Changes to a nanobody modelled against a Mycobacterium kansasii HTH LysR-type domain-containing protein

Target, the HTH LysR-type domain-containing protein (possibly a single domain of it): MPLSSRMPELASFEIFLAIAQTGSLGGAARELGLTQQAVSKRLAAMEAQVGVTLAARTTRGSQLTPAGVVVAEWAARLLDVASEVDAGLGALRKEGRERIKVVASQTIAEQLMPHWLLSLQDAARRRGDSAPR

Starting nanobody binder, numbered sequentially along the chain: QVQLVESGGGSVQPGGSLRLSCVVSGYSILIFTIGWFRQVPGKGLEWVSGIRPTRGTTYYADSVKGRFTISQDNAKNTVYLQMNSLKPEDTAMYYCAAGKAYSRDSDEYDYWGKGTQVTVSS

Predicted structure:
């Protein structure tokens, strides 16, 4: 089933998780190389998209609502998988560049494939997804 | 608002065992990478072990691999360090720390406990 239009993009989860981990909009901004205004605006947009309040301002910074605590745990899991995929895509680009250089220099270049790529293909073929339960 | 509290340190003979606990309050350990560091007086911090709770992935310094085991109990929001076959060189103040991602660099950890002393001597 397709994801709903209320599902935020990965960047929104990344910013929200940084707010949760640092305890403040300023801390998240510092960690992500963004302004505090940009972080605040992105949090507000995410809350509007999902339809619930996730964090509240306090005298000591930002505190997660009960919904925010749950969403932060989901964001941590989601971003772990996303980071693995991002690293894997980087490895695919490196393998592609090395194959191109070897083909330009030699005729036998296409024999190398990363272990994790083969494992990913096998997992996908077995059940059509690899999402954790 | 995140707090980490270590416990379980003490004195033990060489070859003995201890289990350290790191209880995290405020938020779930699932949003952090948890590391153990140790410090011998007059020396810098040494990374010992780490865990990424969402995956259960564990990491160890070569000096402790095979002797120490890091684990988690999500219901108690706690990370453990089981230390077996202890040696005099394991004597140190042990700290747990929480950060965003795996790193052996102590500067990458945002929250720290106050430490628990481990002493291994005859």
């Amino acid at each position: 089933m397709p994801l709903s239009s209320r599902m935020p993009e990965l960047a929104s989860f990344e910013i929200f998780l940084a707010i949760a981990q640092t305890g403040s909009l300023g801390g998240a901004a510092r960690e992500l190389g963004l302004t505090q205004q940009a972080v605040s605006k992105r949090l507000a947009a995410m809350e509007a998209q999902v339809g619930v309040t996730l964090a509240a301002r306090t005298t000591r910074g930002s505190q997660l609502t009960p919904a925010g605590v749950v969403v932060a745990e989901w964001a941590a899991r989601l971003l772990d998988v996303a980071s693995e995929v991002d690293a894997g895509l980087g490895a695919l680009r490196k393998e592609g560049r090395e194959r191109i250089k070897v083909v330009a220099s030699q005729t036998i270049a296409e024999q190398l494939m990363p272990h994790w790529l083969l494992s990913l293909q096998d997992a996908a073929r077995r059940r059509g997804d690899s999402a954790p339960r | 608002q995140v707090q980490l509290v270590e416990s379980g340190g003490g004195s033990v003979q060489p070859g003995g065992s201890l289990r350290l606990s790191c209880v995290v309050s405020g938020y779930s350990i699932l949003i952090f990478t948890i590391g153990w560091f140790r410090q011998v007086p007059g020396k810098g911090l040494e990374w010992v072990s780490g865990i990424r709770p969402t995956r259960g992935t564990t990491y160890y310094a070569d000096s402790v691999k095979g002797r120490f085991t890091i684990s988690q109990d999500n219901a108690k929001n706690t990370v453990y360090l089981q230390m077996n076959s202890l040696k005099p060189e394991d004597t140190a103040m042990y700290y747990c720390a929480a950060g965003k991602a795996y790193s052996r660099d102590s500067d990458e950890y945002d929250y720290w406990g106050k430490g628990t002393q481990v002493t291994v001597s005859s």

All structures and effects on binding were predicted from computer models of the interface, not measured.

Step 1. Asp110Leu, in the binder's CDR3, strengthened the modelled interaction. The aspartate had made no consistent contact, whereas the leucine lay against target Gln21 and Thr22. Covering these residues may have helped, as may removing a negative charge near target Glu31. Elsewhere, binder Arg52 gained packing against target Asp80, and binder Lys100 lost its packing against target Gln21. The variant became the parent, the design on which further changes were made.

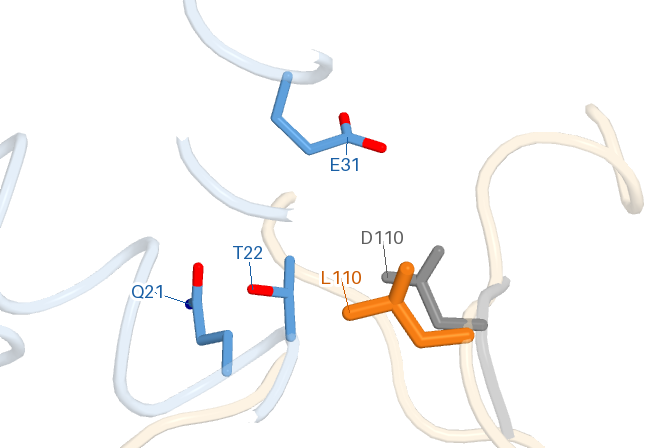
Asp110Leu, with the old side chain in gray, the new one in orange, and target Gln21, Thr22 and Glu31 in blue. Dashes in these pictures mark polar contacts in a single prediction; the discussion ignores those that don't recur across predictions.

Step 2. With Tyr111Phe, in CDR3, predicted binding was weaker than the parent's. The tyrosine had hydrogen-bonded to the backbone of target Gln21 and Thr22 and rested against Gln21, but phenylalanine only grazed them. As the two side chains differ only by a hydroxyl, that group probably secured the ring. New contacts from binder Ser28 and Leu30 to target Glu73 did not compensate, and the parent was kept.

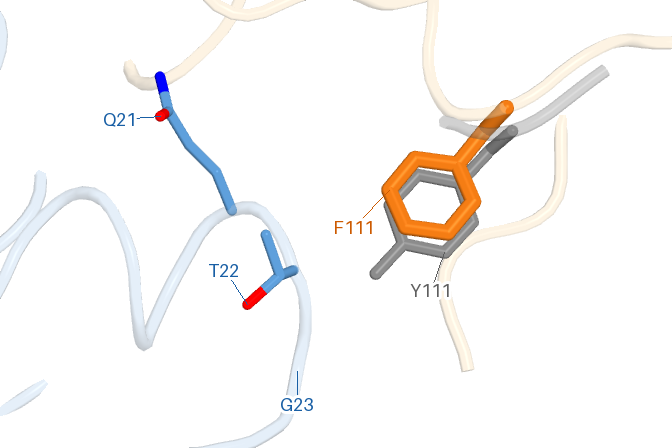
Tyr111Phe beside target Gln21, Thr22 and Gly23.

Step 3. Tyr27Ile (CDR1), Thr54Ser (CDR2), Lys100Ala and Ala101Arg (both CDR3) together raised predicted affinity. The salt bridge to target Glu31 passed from binder position 100 to Arg101. Ile27 gave up the tyrosine's contacts with target Leu64, and Ser54 kept the hydrogen bond to target Asp80 without threonine's packing against Ala76 and Arg77. Binder Ser28 and Leu30 engaged target Glu73, while binder Ile31 reached target Ala76. No single change could be credited, and all four were carried forward.

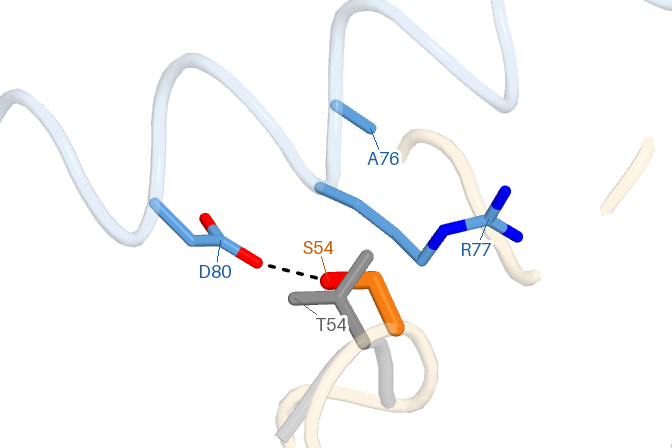
Thr54Ser with target Ala76, Arg77 and Asp80.

Step 4. The modelled interface deteriorated with Phe32Tyr, in CDR1. Both rings lay against target Gln21, and the tyrosine added a hydrogen bond to its backbone, so the contacts did not explain the result. One possibility is that the bond did not repay the cost of taking the hydroxyl out of water. The change was dropped.

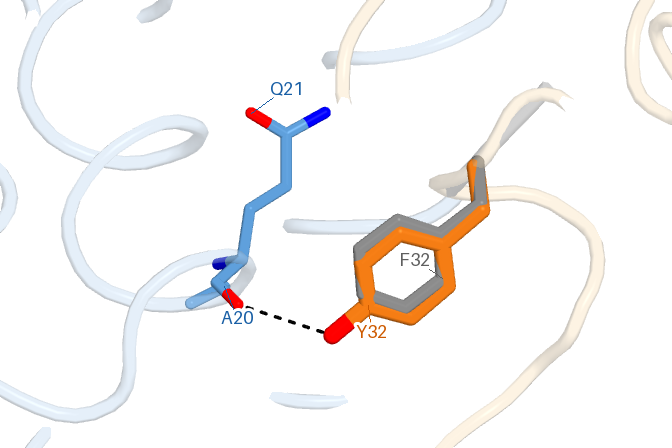
Phe32Tyr next to target Ala20 and Gln21.

Step 5. Phe32Leu (CDR1) with Arg55Asn (CDR2) improved the modelled interface. Leucine preserved the packing against target Gln21. Arg55 had leaned on target Asp80 and formed a salt bridge with Glu84, whereas Asn55 hydrogen-bonded to Asp80. Binder Ile27 now packed against target Gln21, and binder Leu110 ceased to. The Glu84 bridge thus appeared dispensable, although the two changes were not separated. Both entered the parent.

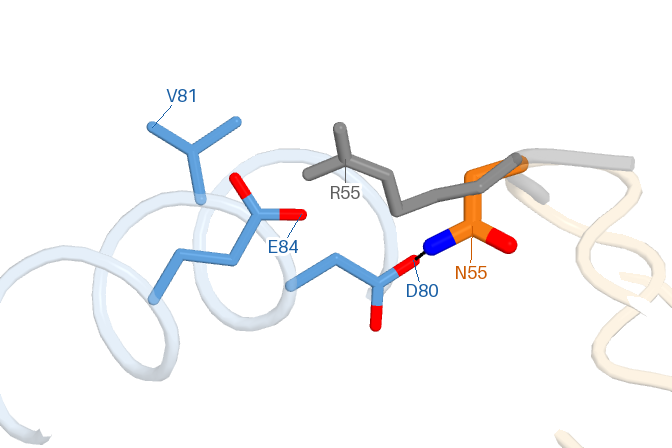
Arg55Asn with target Asp80, Val81 and Glu84.

Step 6. After Ile31Leu (CDR1) and Arg52Tyr (CDR2), predicted binding was far weaker. In the parent, Ile31 nestled among target Leu17, Ala20, Gln21, Ala72, Glu73 and Ala76, and Arg52 formed a salt bridge with target Asp80. The variant could not be placed reliably, so its contacts were unknown. Tyrosine lacks arginine's charge and leucine branches differently from isoleucine, so either may have contributed. Neither was retained.

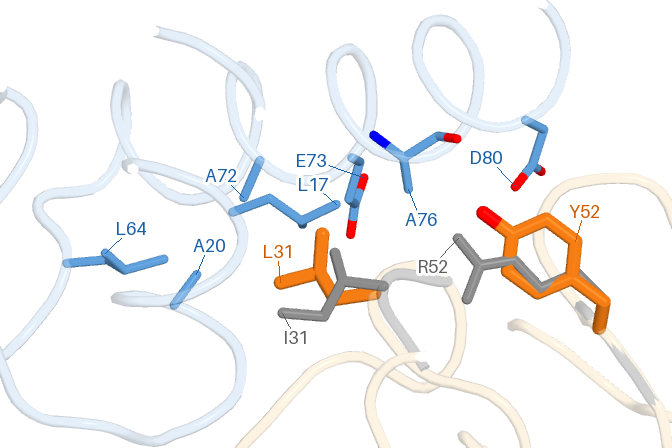
Ile31Leu and Arg52Tyr laid onto the parent's pose, with target residues including Leu17, Ala20, Ala72, Glu73 and Asp80.

Step 7. Ile27Tyr and Ala100Lys, which restored starting residues in CDR1 and CDR3, made the modelled interaction much weaker. Tyr27 lay against target Ala20 instead of Gln21. Unlike the alanine, Lys100 packed against target Gln21 and Glu31 and formed a salt bridge with the latter. However, binder Ile31 and Leu32 lost packing against target Gln21, and Ile31 also against Ala76, suggesting that poorer seating of CDR1 outweighed the bridge. The parent stood.

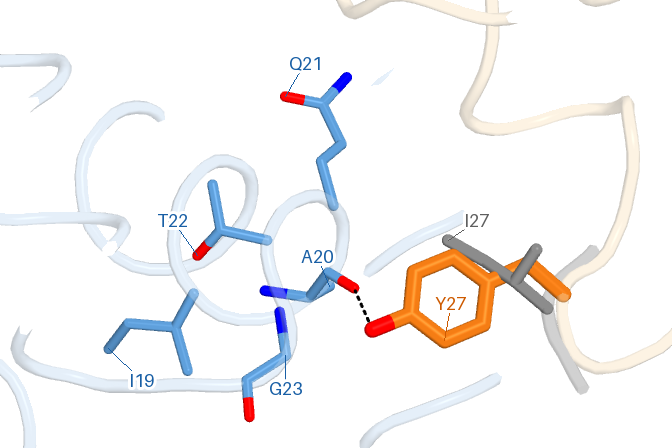
Ile27Tyr beside the target segment from Ile19 to Gly23.

Step 8. Predicted affinity was lower with Asn55Val (CDR2) and Arg101Lys (CDR3). Valine touched target Asp80 but could not supply asparagine's hydrogen bond. Lysine kept the positive charge yet lost the salt bridge to target Glu31, perhaps because its reach is shorter than arginine's. Either loss could have accounted for the decline, and the pair was discarded.

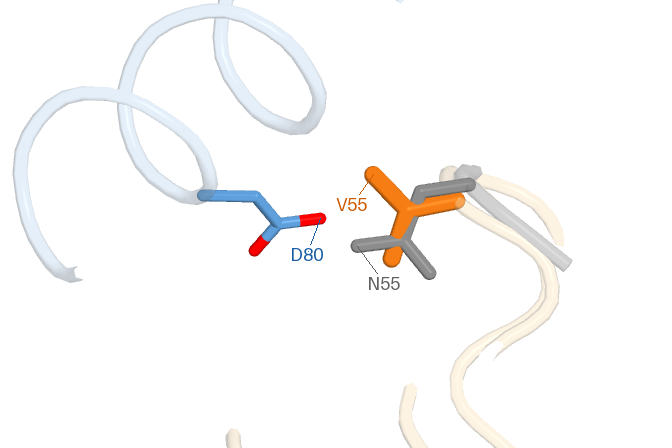
Asn55Val next to target Asp80.

Step 9. Leu30Ile, Ile31Leu and Leu32Phe in CDR1, combined with Arg52Lys in CDR2, weakened predicted binding. Ile30 only brushed target Glu73, where leucine had packed, and Leu31 lost the packing against target Ala20, Gln21 and Ala76. Phe32 and Lys52 kept their predecessors' contacts, but binder Asn55 lost its hydrogen bond to target Asp80, and binder Ile27 its packing against target Gln21. These conservative changes seemed collectively to loosen the fit, and none was kept.

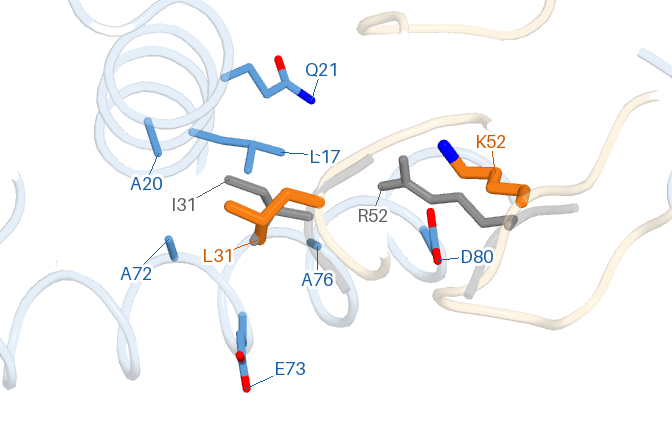
Ile31Leu and Arg52Lys with target residues including Leu17, Ala20, Gln21, Ala76 and Asp80.

Step 10. Arg101Asn and Leu110Arg, both in CDR3, made the modelled interaction stronger. Asn101 made no lasting contact, and the salt bridge to target Glu31 moved to Arg110. This arginine also lay against target Thr22, which the leucine had by then only skimmed. Position 110 may therefore be the better site for the charge, offering both pairing and packing. Binder Leu32 and Arg52 lost some packing. This variant became the parent.

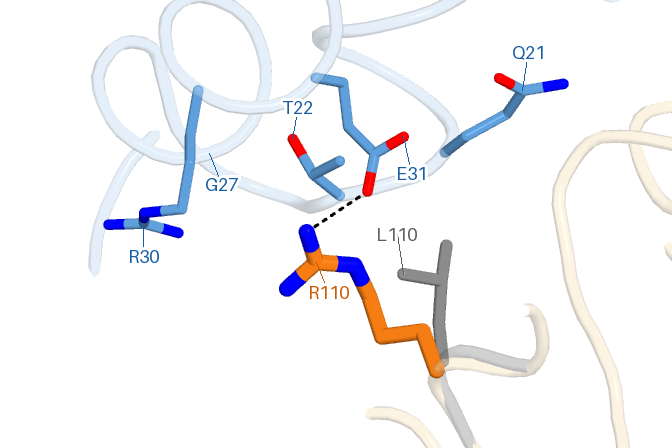
Leu110Arg, with the earlier binder laid onto the new pose, near target Gln21, Thr22, Gly27, Arg30 and Glu31.

Step 11. With Ile31Trp and Leu32Asn (CDR1) plus Asn55Arg and Thr57Gln (CDR2), the modelled interface deteriorated sharply. No dependable binding arrangement emerged. Binder Leu32 and Thr57 had made little or no contact, whereas Asn55 had hydrogen-bonded to target Asp80 and Ile31 had sat between target helices. Tryptophan may have been too bulky for that space, although its effect was not isolated. The parent was unchanged.

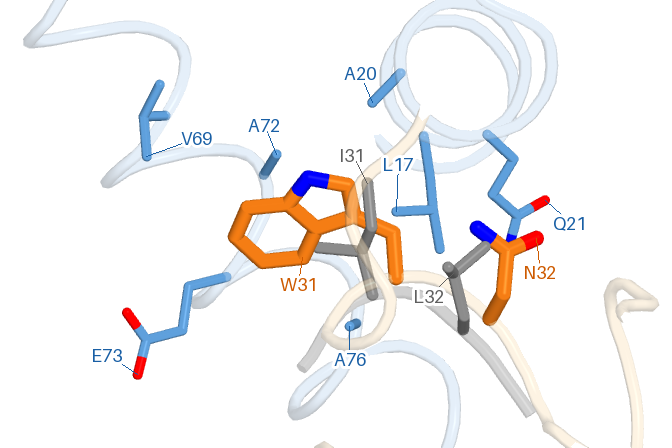
Ile31Trp and Leu32Asn with target residues including Leu17, Gln21, Val69, Ala72 and Ala76.

Step 12. Ser54Leu, in CDR2, gave far lower predicted affinity. The serine had sat against target Ala76 and hydrogen-bonded to Asp80, while the leucine variant had no trustworthy placement. Because threonine had earlier made the same bond, this position probably suits a small hydroxyl-bearing residue, and a larger nonpolar one may crowd the target helix. Serine was retained.

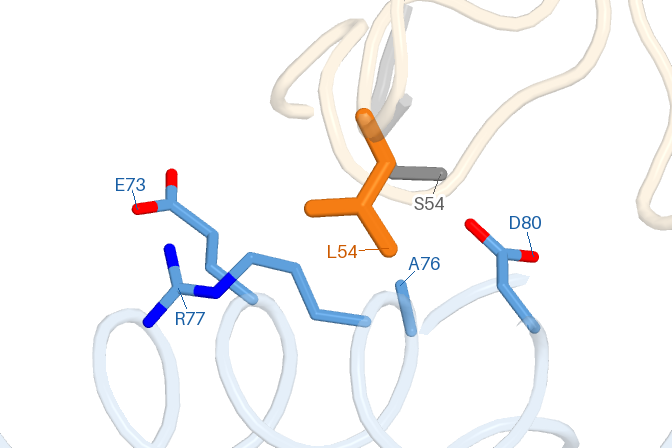
Ser54Leu laid onto the parent's pose, with target Glu73, Ala76, Arg77 and Asp80.

Step 13. The modelled interaction grew weaker with Ser28Gly (CDR1) and Thr57Leu (CDR2). Glycine lost the serine's hydrogen bond and packing with target Glu73, and binder Ile31 no longer packed against target Ala76. Neither residue at binder position 57 engaged the target consistently, making position 28 the likelier, though unproven, cause. Both changes were set aside.

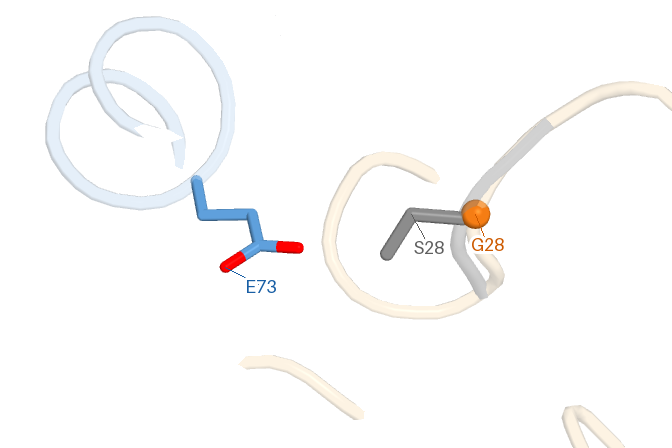
Ser28Gly beside target Glu73.

Step 14. Ser28Asn, in CDR1, left predicted binding much weaker. Asparagine still hydrogen-bonded to target Glu73 but lacked serine's packing against it. The longer side chain may have fitted poorly at such close range, although this modest difference in contacts did not account for so large an effect. The parent was kept.

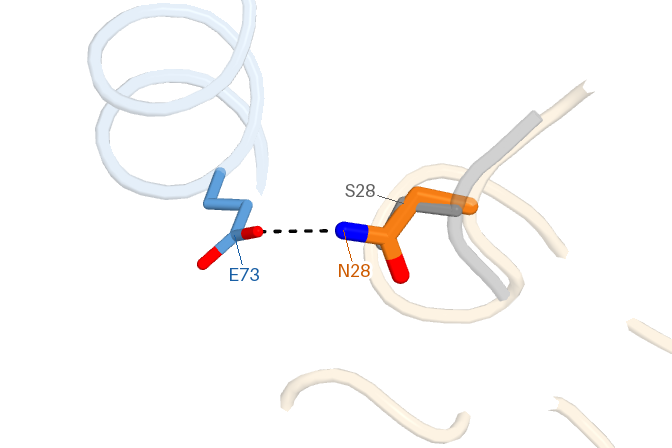
Ser28Asn with target Glu73.

Step 15. Leu30Tyr together with Ile31Leu, both in CDR1, greatly lowered predicted affinity. Tyr30 stayed against target Glu73 and added packing and a hydrogen bond with Arg77. Leu31, however, again lost the packing against target Ala20, Gln21 and Ala76. Binder Arg110 also lost its salt bridge to target Glu31, and binder Ser28 its packing against target Glu73. These losses apparently outweighed the gains, and neither change was carried forward.

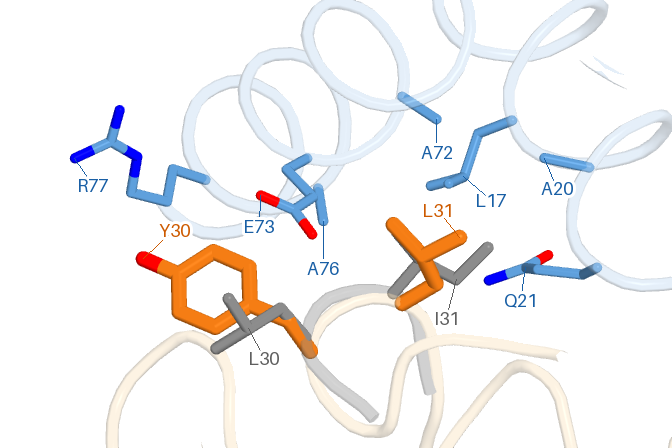
Leu30Tyr and Ile31Leu with target residues including Ala20, Gln21, Glu73, Ala76 and Arg77.

Step 16. Leu30Gly, in CDR1, weakened the modelled interaction. Leucine had rested against target Glu73, whereas glycine made only glancing contact with Ala76. The lost packing, perhaps with added loop flexibility, was the likely cause, and the parent was retained.

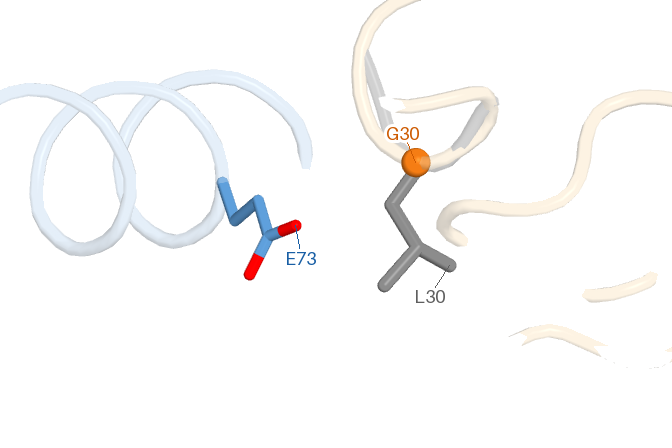
Leu30Gly next to target Glu73.

The best design overall arose at step 10. Its interface was modelled with confidence, and its predicted binding was far stronger than that of the starting nanobody, from which it differed by Tyr27Ile, Phe32Leu, Thr54Ser, Arg55Asn, Lys100Ala, Ala101Asn and Asp110Arg.

Final sequence: QVQLVESGGGSVQPGGSLRLSCVVSGISILILTIGWFRQVPGKGLEWVSGIRPSNGTTYYADSVKGRFTISQDNAKNTVYLQMNSLKPEDTAMYYCAAGANYSRDSDEYRYWGKGTQVTVSS

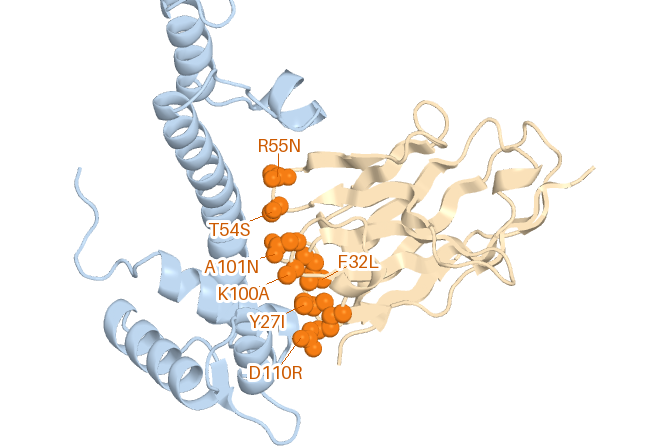
The final complex, with the target in pale blue, the binder in pale orange and side chains that differ from the start as orange spheres.

Against this target, the predictions favored a closely fitted CDR1 centered on binder Ile31, which spanned the helical surfaces around target Leu17 to Gln21 and Ala72 to Ala76 and made a backbone hydrogen bond to Gln21. Beside it, they favored a small hydrogen-bonding serine at binder position 28 and a leucine at 30, both against target Glu73, with an aliphatic Ile27 against target Gln21. Target Asp80 was best met by the binder's positively charged Arg52 and compact, polar Ser54 and Asn55. In CDR3, the favored arrangement paired Arg110 with target Glu31 and kept the Tyr111 hydroxyl for the backbone of target Gln21 and Thr22.

The predictions disfavored asparagine at binder position 28, glycine at 30, tyrosine at 32, leucine at 54 and phenylalanine at 111. Every variant that replaced Ile31 also fared worse, although each carried other changes. Added hydrogen bonds or salt bridges did not raise predicted affinity when they came with a looser fit around that isoleucine.